# Designing a nanobody against ribosomal protein uL24

How does a binder grip a surface crowded with positive charge? The site on this target, large ribosomal subunit protein uL24 from the Bacteroidota/Chlorobiota group, mixes lysine and arginine with polar and hydrophobic residues. Acidic side chains can pair with its charges, but burying a charge costs favorable contact with water, so each position poses its own problem.

The target sequence is: MKLKIKKNDTVVVIAGNDKGKTGRVLEVIPDKMRILVEGINIRVKATRPNPNNQQGGLVHKEMPVHYSNVMLMDADKNPSRVGIRLSNKLDSKGKAIKVRYTKSNDKEI

The starting nanobody (VHH) is: EVQLVESGGGLVQTGDSLRLSCAASGSDLSSESMAWFRQAPGKQRELVARVSSSGTTYYADFAKVRFTISRDTAKQTVYLQMSSLRPEDTAVYYCAVDYNDEDYWGQGTQVTVSS

The two are predicted to dock like this:
Amino acid sequence: MKLKIKKNDTVVVIAGNDKGKTGRVLEVIPDKMRILVEGINIRVKATRPNPNNQQGGLVHKEMPVHYSNVMLMDADKNPSRVGIRLSNKLDSKGKAIKVRYTKSNDKEI
Amino acid sequence: EVQLVESGGGLVQTGDSLRLSCAASGSDLSSESMAWFRQAPGKQRELVARVSSSGTTYYADFAKVRFTISRDTAKQTVYLQMSSLRPEDTAVYYCAVDYNDEDYWGQGTQVTVSS
């Protein structure tokens, strides 16, 4: 399966406990078909002391969600599937540069 | 796998019209944006027009008035209707699509416009 959602995209959760919530993609985990989304699928975890939390304890942390549970938000704030198309620009080798676009409104991302 | 075959090119005179066809096979491309590019001798390949799966079109400035892109999804065919052809439209015209992160191009069809 080709992964079209990237870090820093805004997505909406379409299934599960967080349905309807939106967030920015923090990380894509292609091997597991999962993403980390800011503010989504938060669990409380016990942590050991580390440089960012010298005493350890309980922290809230985003846990991965499956790609099928989210959709990208288009510029009009609607959920959309993502497409790939060839742009009017060429790279230094003369190959057409590929761009992502939202299929809901045909706008470039 | 994906194959694109252009047809409809030829030698025409200034002012003539010509309709190019691009037949796609090997995969279902109904959800993909498809495009026409052209390349004149000694020049870089340039976008002429594209059409989305929903029918939304985009044209390069030189094509905006004189060319019309369309598609027949059932036949997996994309067309380029060219009107009021000029010698500067002389080029090889290519059909192209991105599918599964691979670029597919036809072999091209030659359009030659004489004075």

Numbering is sequential along each chain, without an antibody numbering scheme. All structures and outcomes here come from computational prediction of the interface, not from measurement. Each design makes substitutions in the binder and is compared with the parent sequence, the best one so far.

## R50G and Y58D

In which direction do R50G and Y58D together push predicted binding? Downward. In the parent's CDR2, R50 lies against the target's R85 despite their like charges, and Y58 hydrogen-bonds to the target's N88. The variant has no reliable pose. Removing two large side chains may cost more than relieving the repulsion gains, but their effects cannot be separated. Neither is kept.

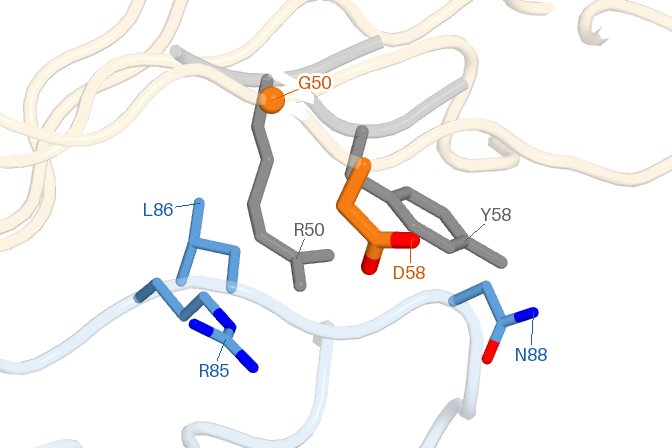
R50G and Y58D near the target's R85, L86 and N88, with old side chains in gray, new ones in orange and target residues in blue. Only one of the repeated predictions is pictured each time, with dashes for its possible hydrogen bonds; the text goes by what most predictions agree on, which may be fewer bonds.

## S54Y

Does S54Y compromise recognition of the target? Yes, predicted recognition suffers. S54 in CDR2 hydrogen-bonds to the target's D106, and with tyrosine there the binder cannot be placed with confidence. A broad, rigid ring may fit this spot poorly. The parent sequence stands.

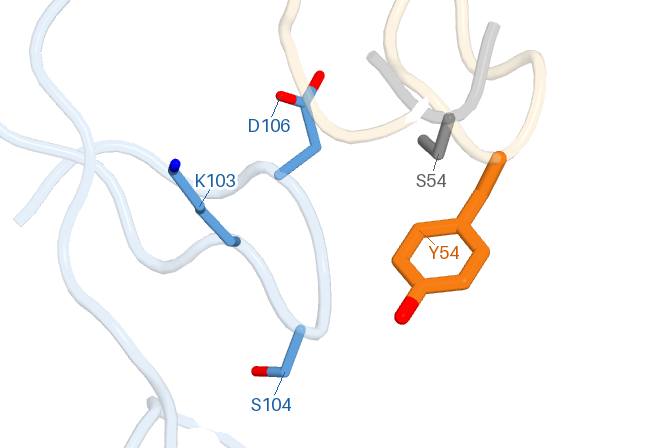
S54Y beside the target's K103, S104 and D106.

## S52K

Is binding diminished in the S52K variant? Yes, it is predicted to fall sharply. S52, also in CDR2, offers another hydroxyl to the target's D106. Lysine could in principle pair with that aspartate, yet no dependable pose emerges, which suggests that the position needs a short hydrogen-bond donor. Serine stays.

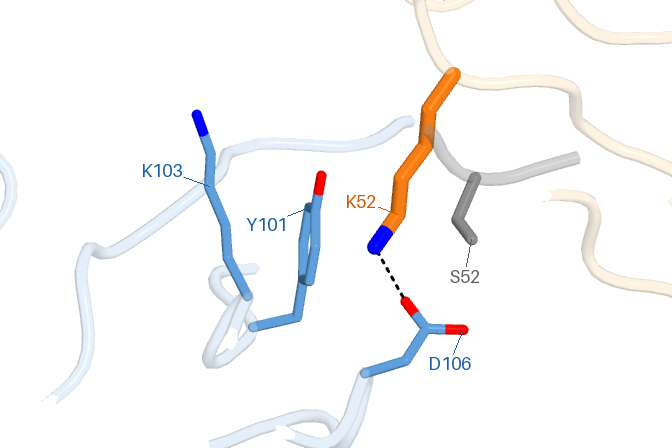
S52K with the target's Y101, K103 and D106.

## S33L

Which way does S33L move predicted binding? Hardly at all. S33 in CDR1 rests against the target's R85, whereas leucine meets the target's Y101, K103 and D106 in a different pose. The new arrangement seems to be an even trade, and it is not adopted.

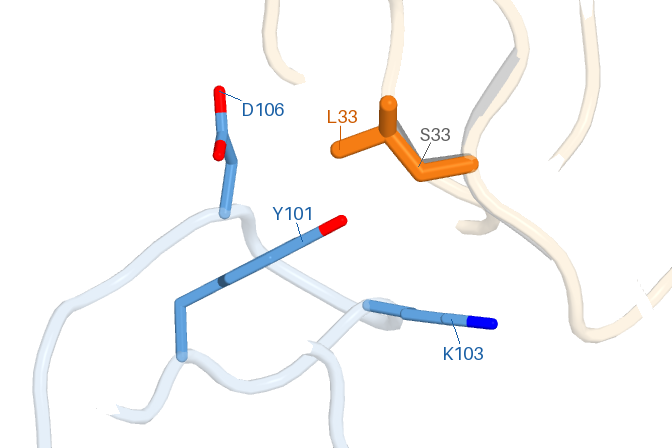
S33L with the target's Y101, K103 and D106, the old binder laid onto the new pose.

## S33T

Does S33T compromise recognition? No, predicted recognition improves. Threonine keeps the contact with the target's R85 and adds a hydrogen bond to the target's Y101. It retains the hydroxyl that leucine lacks, and its extra methyl may help orient that group. This design becomes the parent sequence.

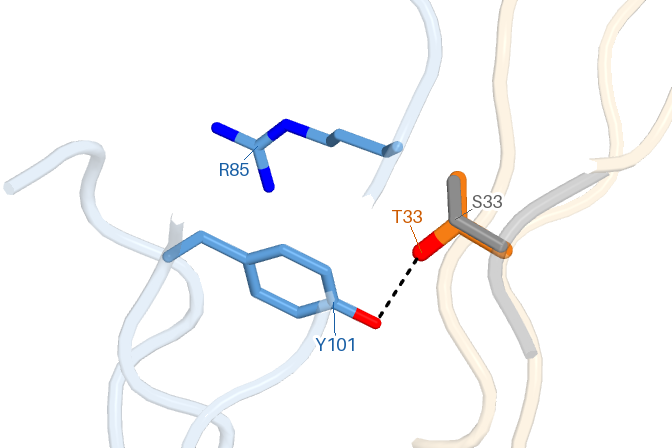
S33T beside the target's R85 and Y101.

## D103L

Is binding diminished in the D103L variant? Yes, the computed drop is large. The binder's D103, in CDR3, forms a salt bridge with the target's K98. Leucine is similar in shape but uncharged, and the pose becomes uncertain, probably because that pairing is gone. The substitution is discarded.

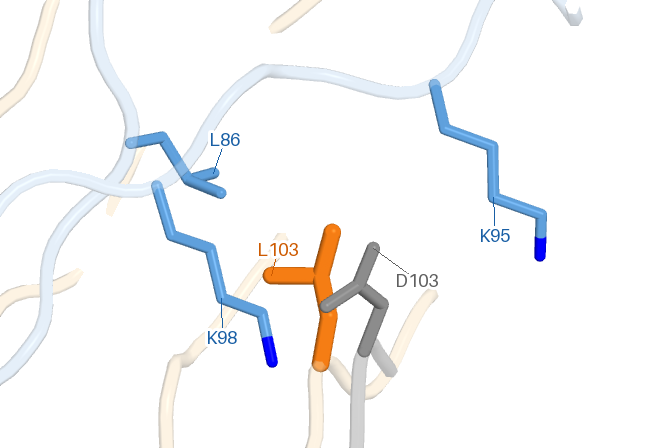
D103L near the target's L86, K95 and K98.

## T56S and E102N

In which direction do T56S and E102N push expected binding? Nowhere; it stays about level. Serine at CDR2 position 56 touches and hydrogen-bonds to the target's D106 just as threonine does, so the methyl appears dispensable. In CDR3, both E102 and its replacement only graze the target's K98. The parent sequence is unchanged.

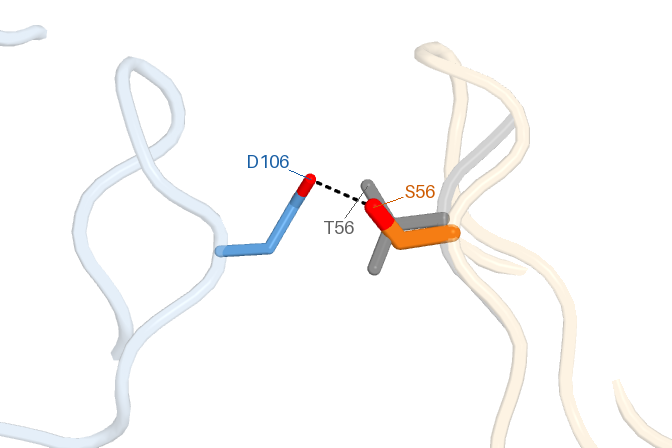
T56S beside the target's D106.

## D103S

Does D103S compromise recognition? Yes, severely, according to the prediction. The salt bridge to the target's K98 is again removed, and again no trustworthy pose results. Since a small polar residue fares as poorly as a hydrophobic one, the negative charge is probably what matters. Aspartate stays.

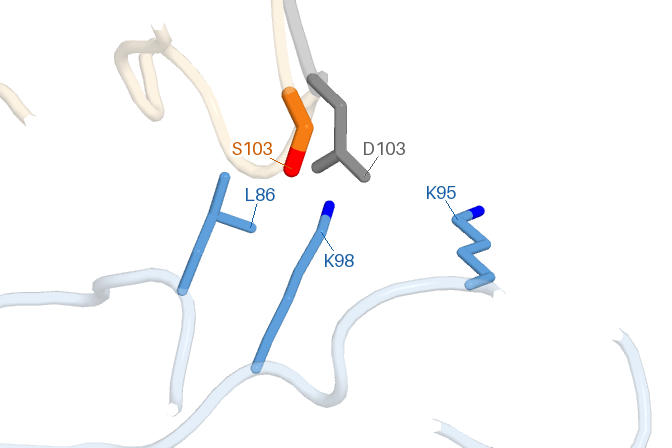
D103S near the target's L86, K95 and K98, the variant laid onto the earlier design's pose.

## S54K and D101Q

Is binding diminished with S54K and D101Q? No, it is predicted to be enhanced. K54 gives up serine's hydrogen bond to the target's D106, instead lying against the target's S104 and bonding to its backbone. A flexible chain may find room where tyrosine's ring does not.

In CDR3, Q101 loses aspartate's salt bridges to the target's K2 and K98. It still touches K2, gains a hydrogen bond to that residue's backbone, and keeps its own backbone bond to K98. Elsewhere, the binder's E32 gains a salt bridge with the target's K103, and the binder's D103 settles against K98. Neither substitution can be credited alone, and both enter the parent sequence.

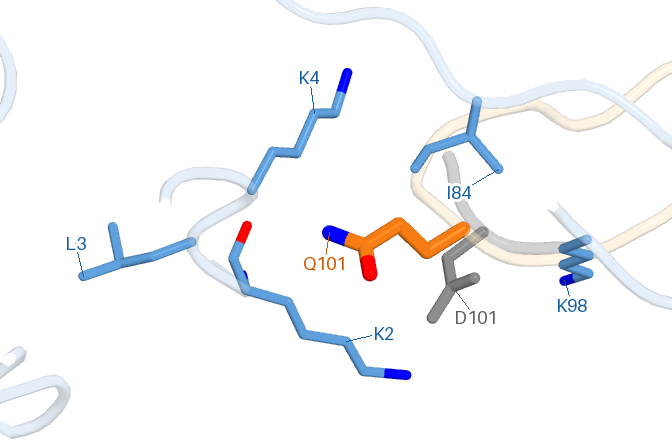
D101Q with the target's K2, L3, K4, I84 and K98.

## Y58F

Where does Y58F take predicted binding? It stays roughly put. In this parent, Y58 no longer hydrogen-bonds to the target's N88 and merely brushes it, as does phenylalanine. The hydroxyl seems to have little left to do. Tyrosine is retained.

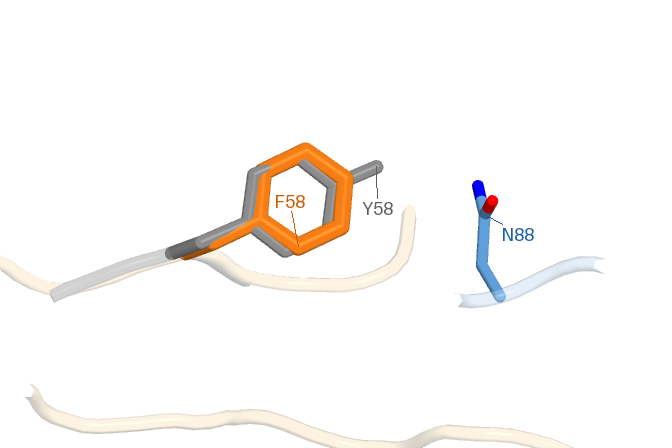
Y58F near the target's N88.

## D98V

Does D98V compromise recognition? No, modelled recognition gets better. The binder's D98, in CDR3, lies against the target's I84 and K98 and forms a salt bridge with the latter. Valine sacrifices the bridge but keeps contact with both residues and extends it to the target's R85 and L86. Hydrophobic neighbors probably suit valine better than a carboxylate, particularly with the binder's D103 still available to pair with K98. V98 joins the parent sequence.

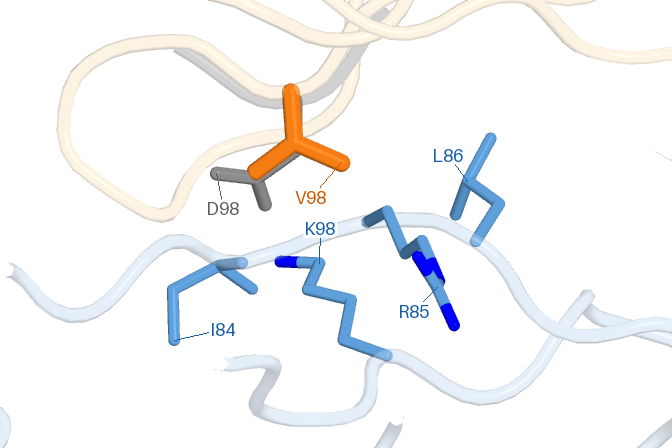
D98V among the target's I84, R85, L86 and K98.

## E32Y and D103Y

Is binding diminished with E32Y and D103Y? Yes, the predicted loss is large. In the parent, CDR1's E32 pairs with the target's K103, and D103 with the target's K98. Tyrosines remove these charges and leave no convincing pose. The earlier substitutions of D103 suggest that its loss could suffice, so the effect of E32Y remains unknown. Neither is carried forward.

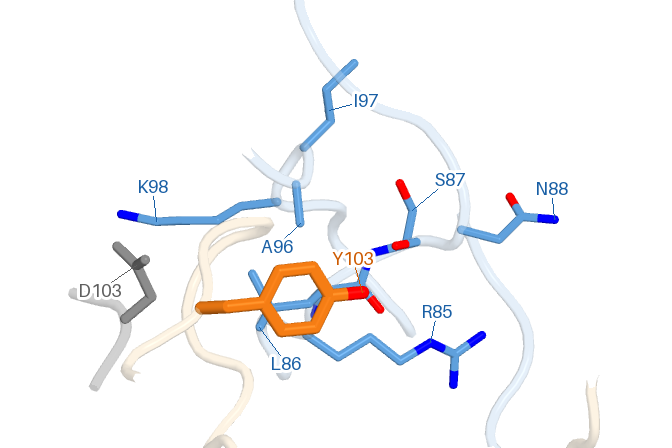
D103Y near the target's R85, L86, N88 and K98, the variant laid onto the earlier design's pose.

## A96V

In which direction does A96V push computed binding? Neither way to any real extent. The binder's A96, at the base of CDR3, scarcely reaches the target's L86, while valine fits against it. The contacts do not explain why this brings no gain. Alanine stays.

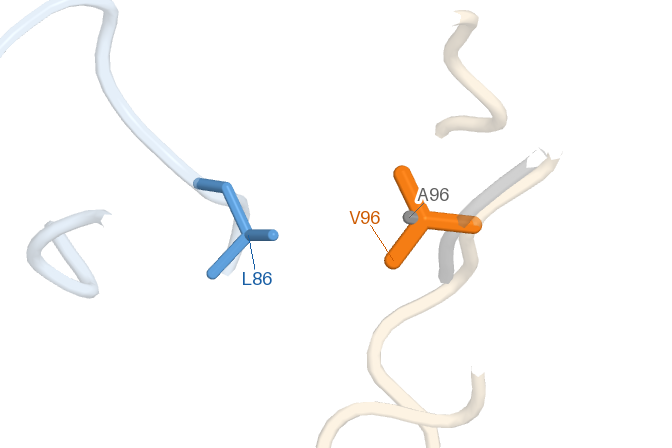
A96V beside the target's L86.

## Q101M

Does Q101M compromise recognition? No, predicted recognition is essentially unaffected. Methionine loses glutamine's hydrogen bond to the backbone of the target's K2, but keeps the contacts with K2 and K4 and the backbone bond to K98, and it reaches the target's I84. The binder's N100 also gains a backbone hydrogen bond to K2. The gains and the loss appear to cancel, and the parent keeps glutamine.

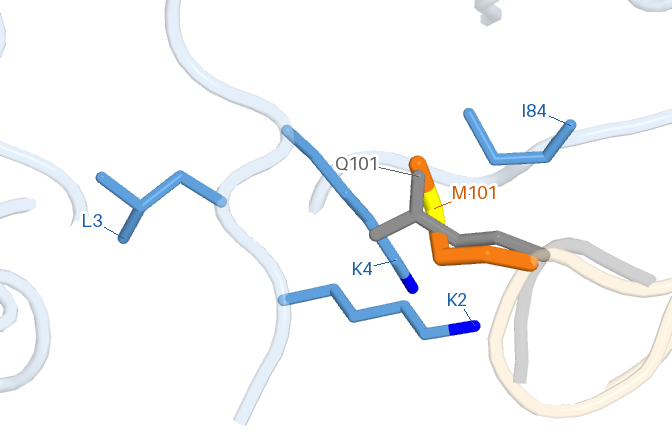
Q101M with the target's K2, L3, K4 and I84.

## R50Y

Is binding diminished in the R50Y variant? No, it is expected to be about the same. Tyrosine lies against the target's R85 as arginine does, and replaces the like-charge encounter with a hydrogen bond. That looks favorable, and the contacts leave the flat result unexplained. R50 remains.

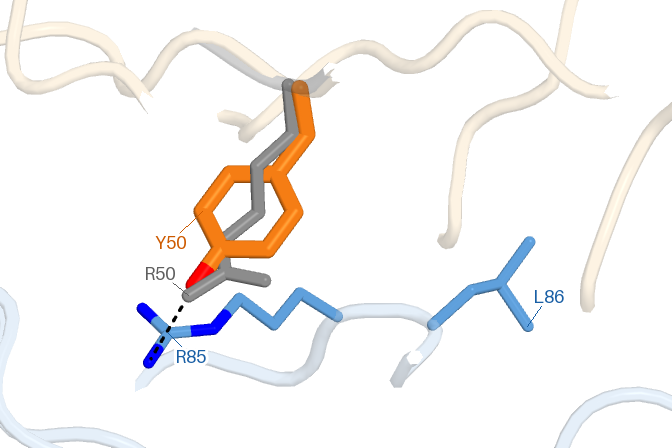
R50Y beside the target's R85 and L86.

## N100M

Which way does N100M move predicted binding? It holds about steady. Neither asparagine nor methionine at this CDR3 position makes lasting contact with the target, so there is probably little to gain or lose. The parent sequence stands.

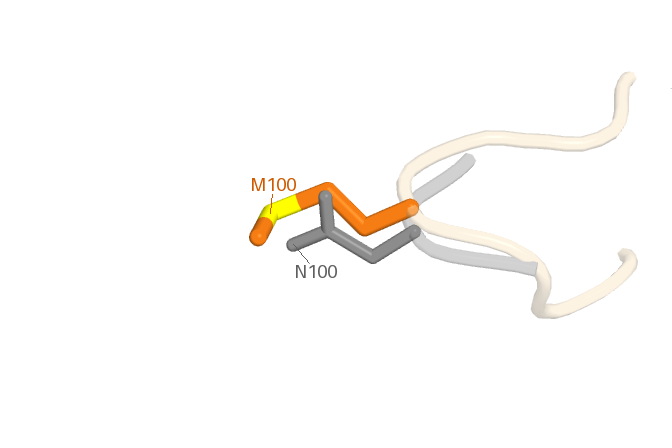
N100M, with no target residue close enough to be drawn.

## The resulting nanobody

The best design carries S33T, S54K, D98V and D101Q. It is predicted to bind far better than the starting nanobody, with a confidently modelled interface.

Its sequence is: EVQLVESGGGLVQTGDSLRLSCAASGSDLSSETMAWFRQAPGKQRELVARVSSKGTTYYADFAKVRFTISRDTAKQTVYLQMSSLRPEDTAVYYCAVVYNQEDYWGQGTQVTVSS

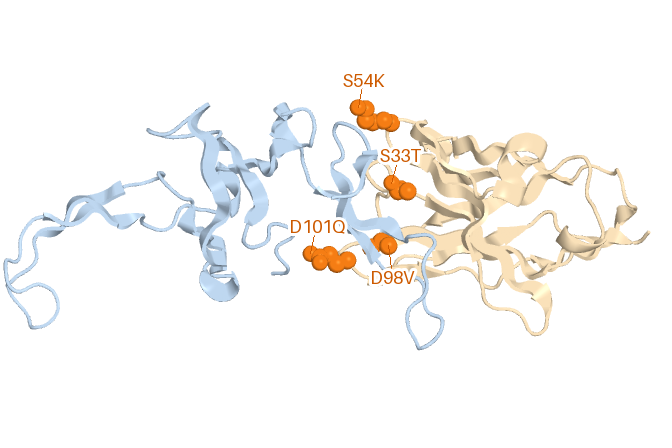
The whole final complex, with the target in pale blue, the binder in pale orange and side chains that differ from the start as orange spheres.

## What this target wants from a binder

The predictions favor selective use of negative charge. The binder's D103, paired with the target's K98, is the clearest case, since every design that replaces it fares far worse. In the final model, E32 also pairs with the target's K103, and E102 with the target's K2 and K98, though neither is tested alone. At binder position 98, by contrast, hydrophobic valine is preferred against the target's I84 and L86. Position 101 accepts neutral glutamine or methionine along the target's K2 and K4.

Small hydroxyl-bearing residues are favored at binder positions 52 and 56, facing the target's D106, and threonine at 33, facing the target's R85 and Y101. Lysine at 54, introduced together with Q101, reaches the target's S104 backbone. The framework residues F37, Q44, L47 and W105 lie against the target's stretch from L86 to A96 and are never varied.

The predictions argue against lysine at binder position 52, tyrosine at 54, R50G combined with Y58D, and giving up the charge at 103. They show no clear reward for tyrosine at 50, phenylalanine at 58, valine at 96 or methionine at 100.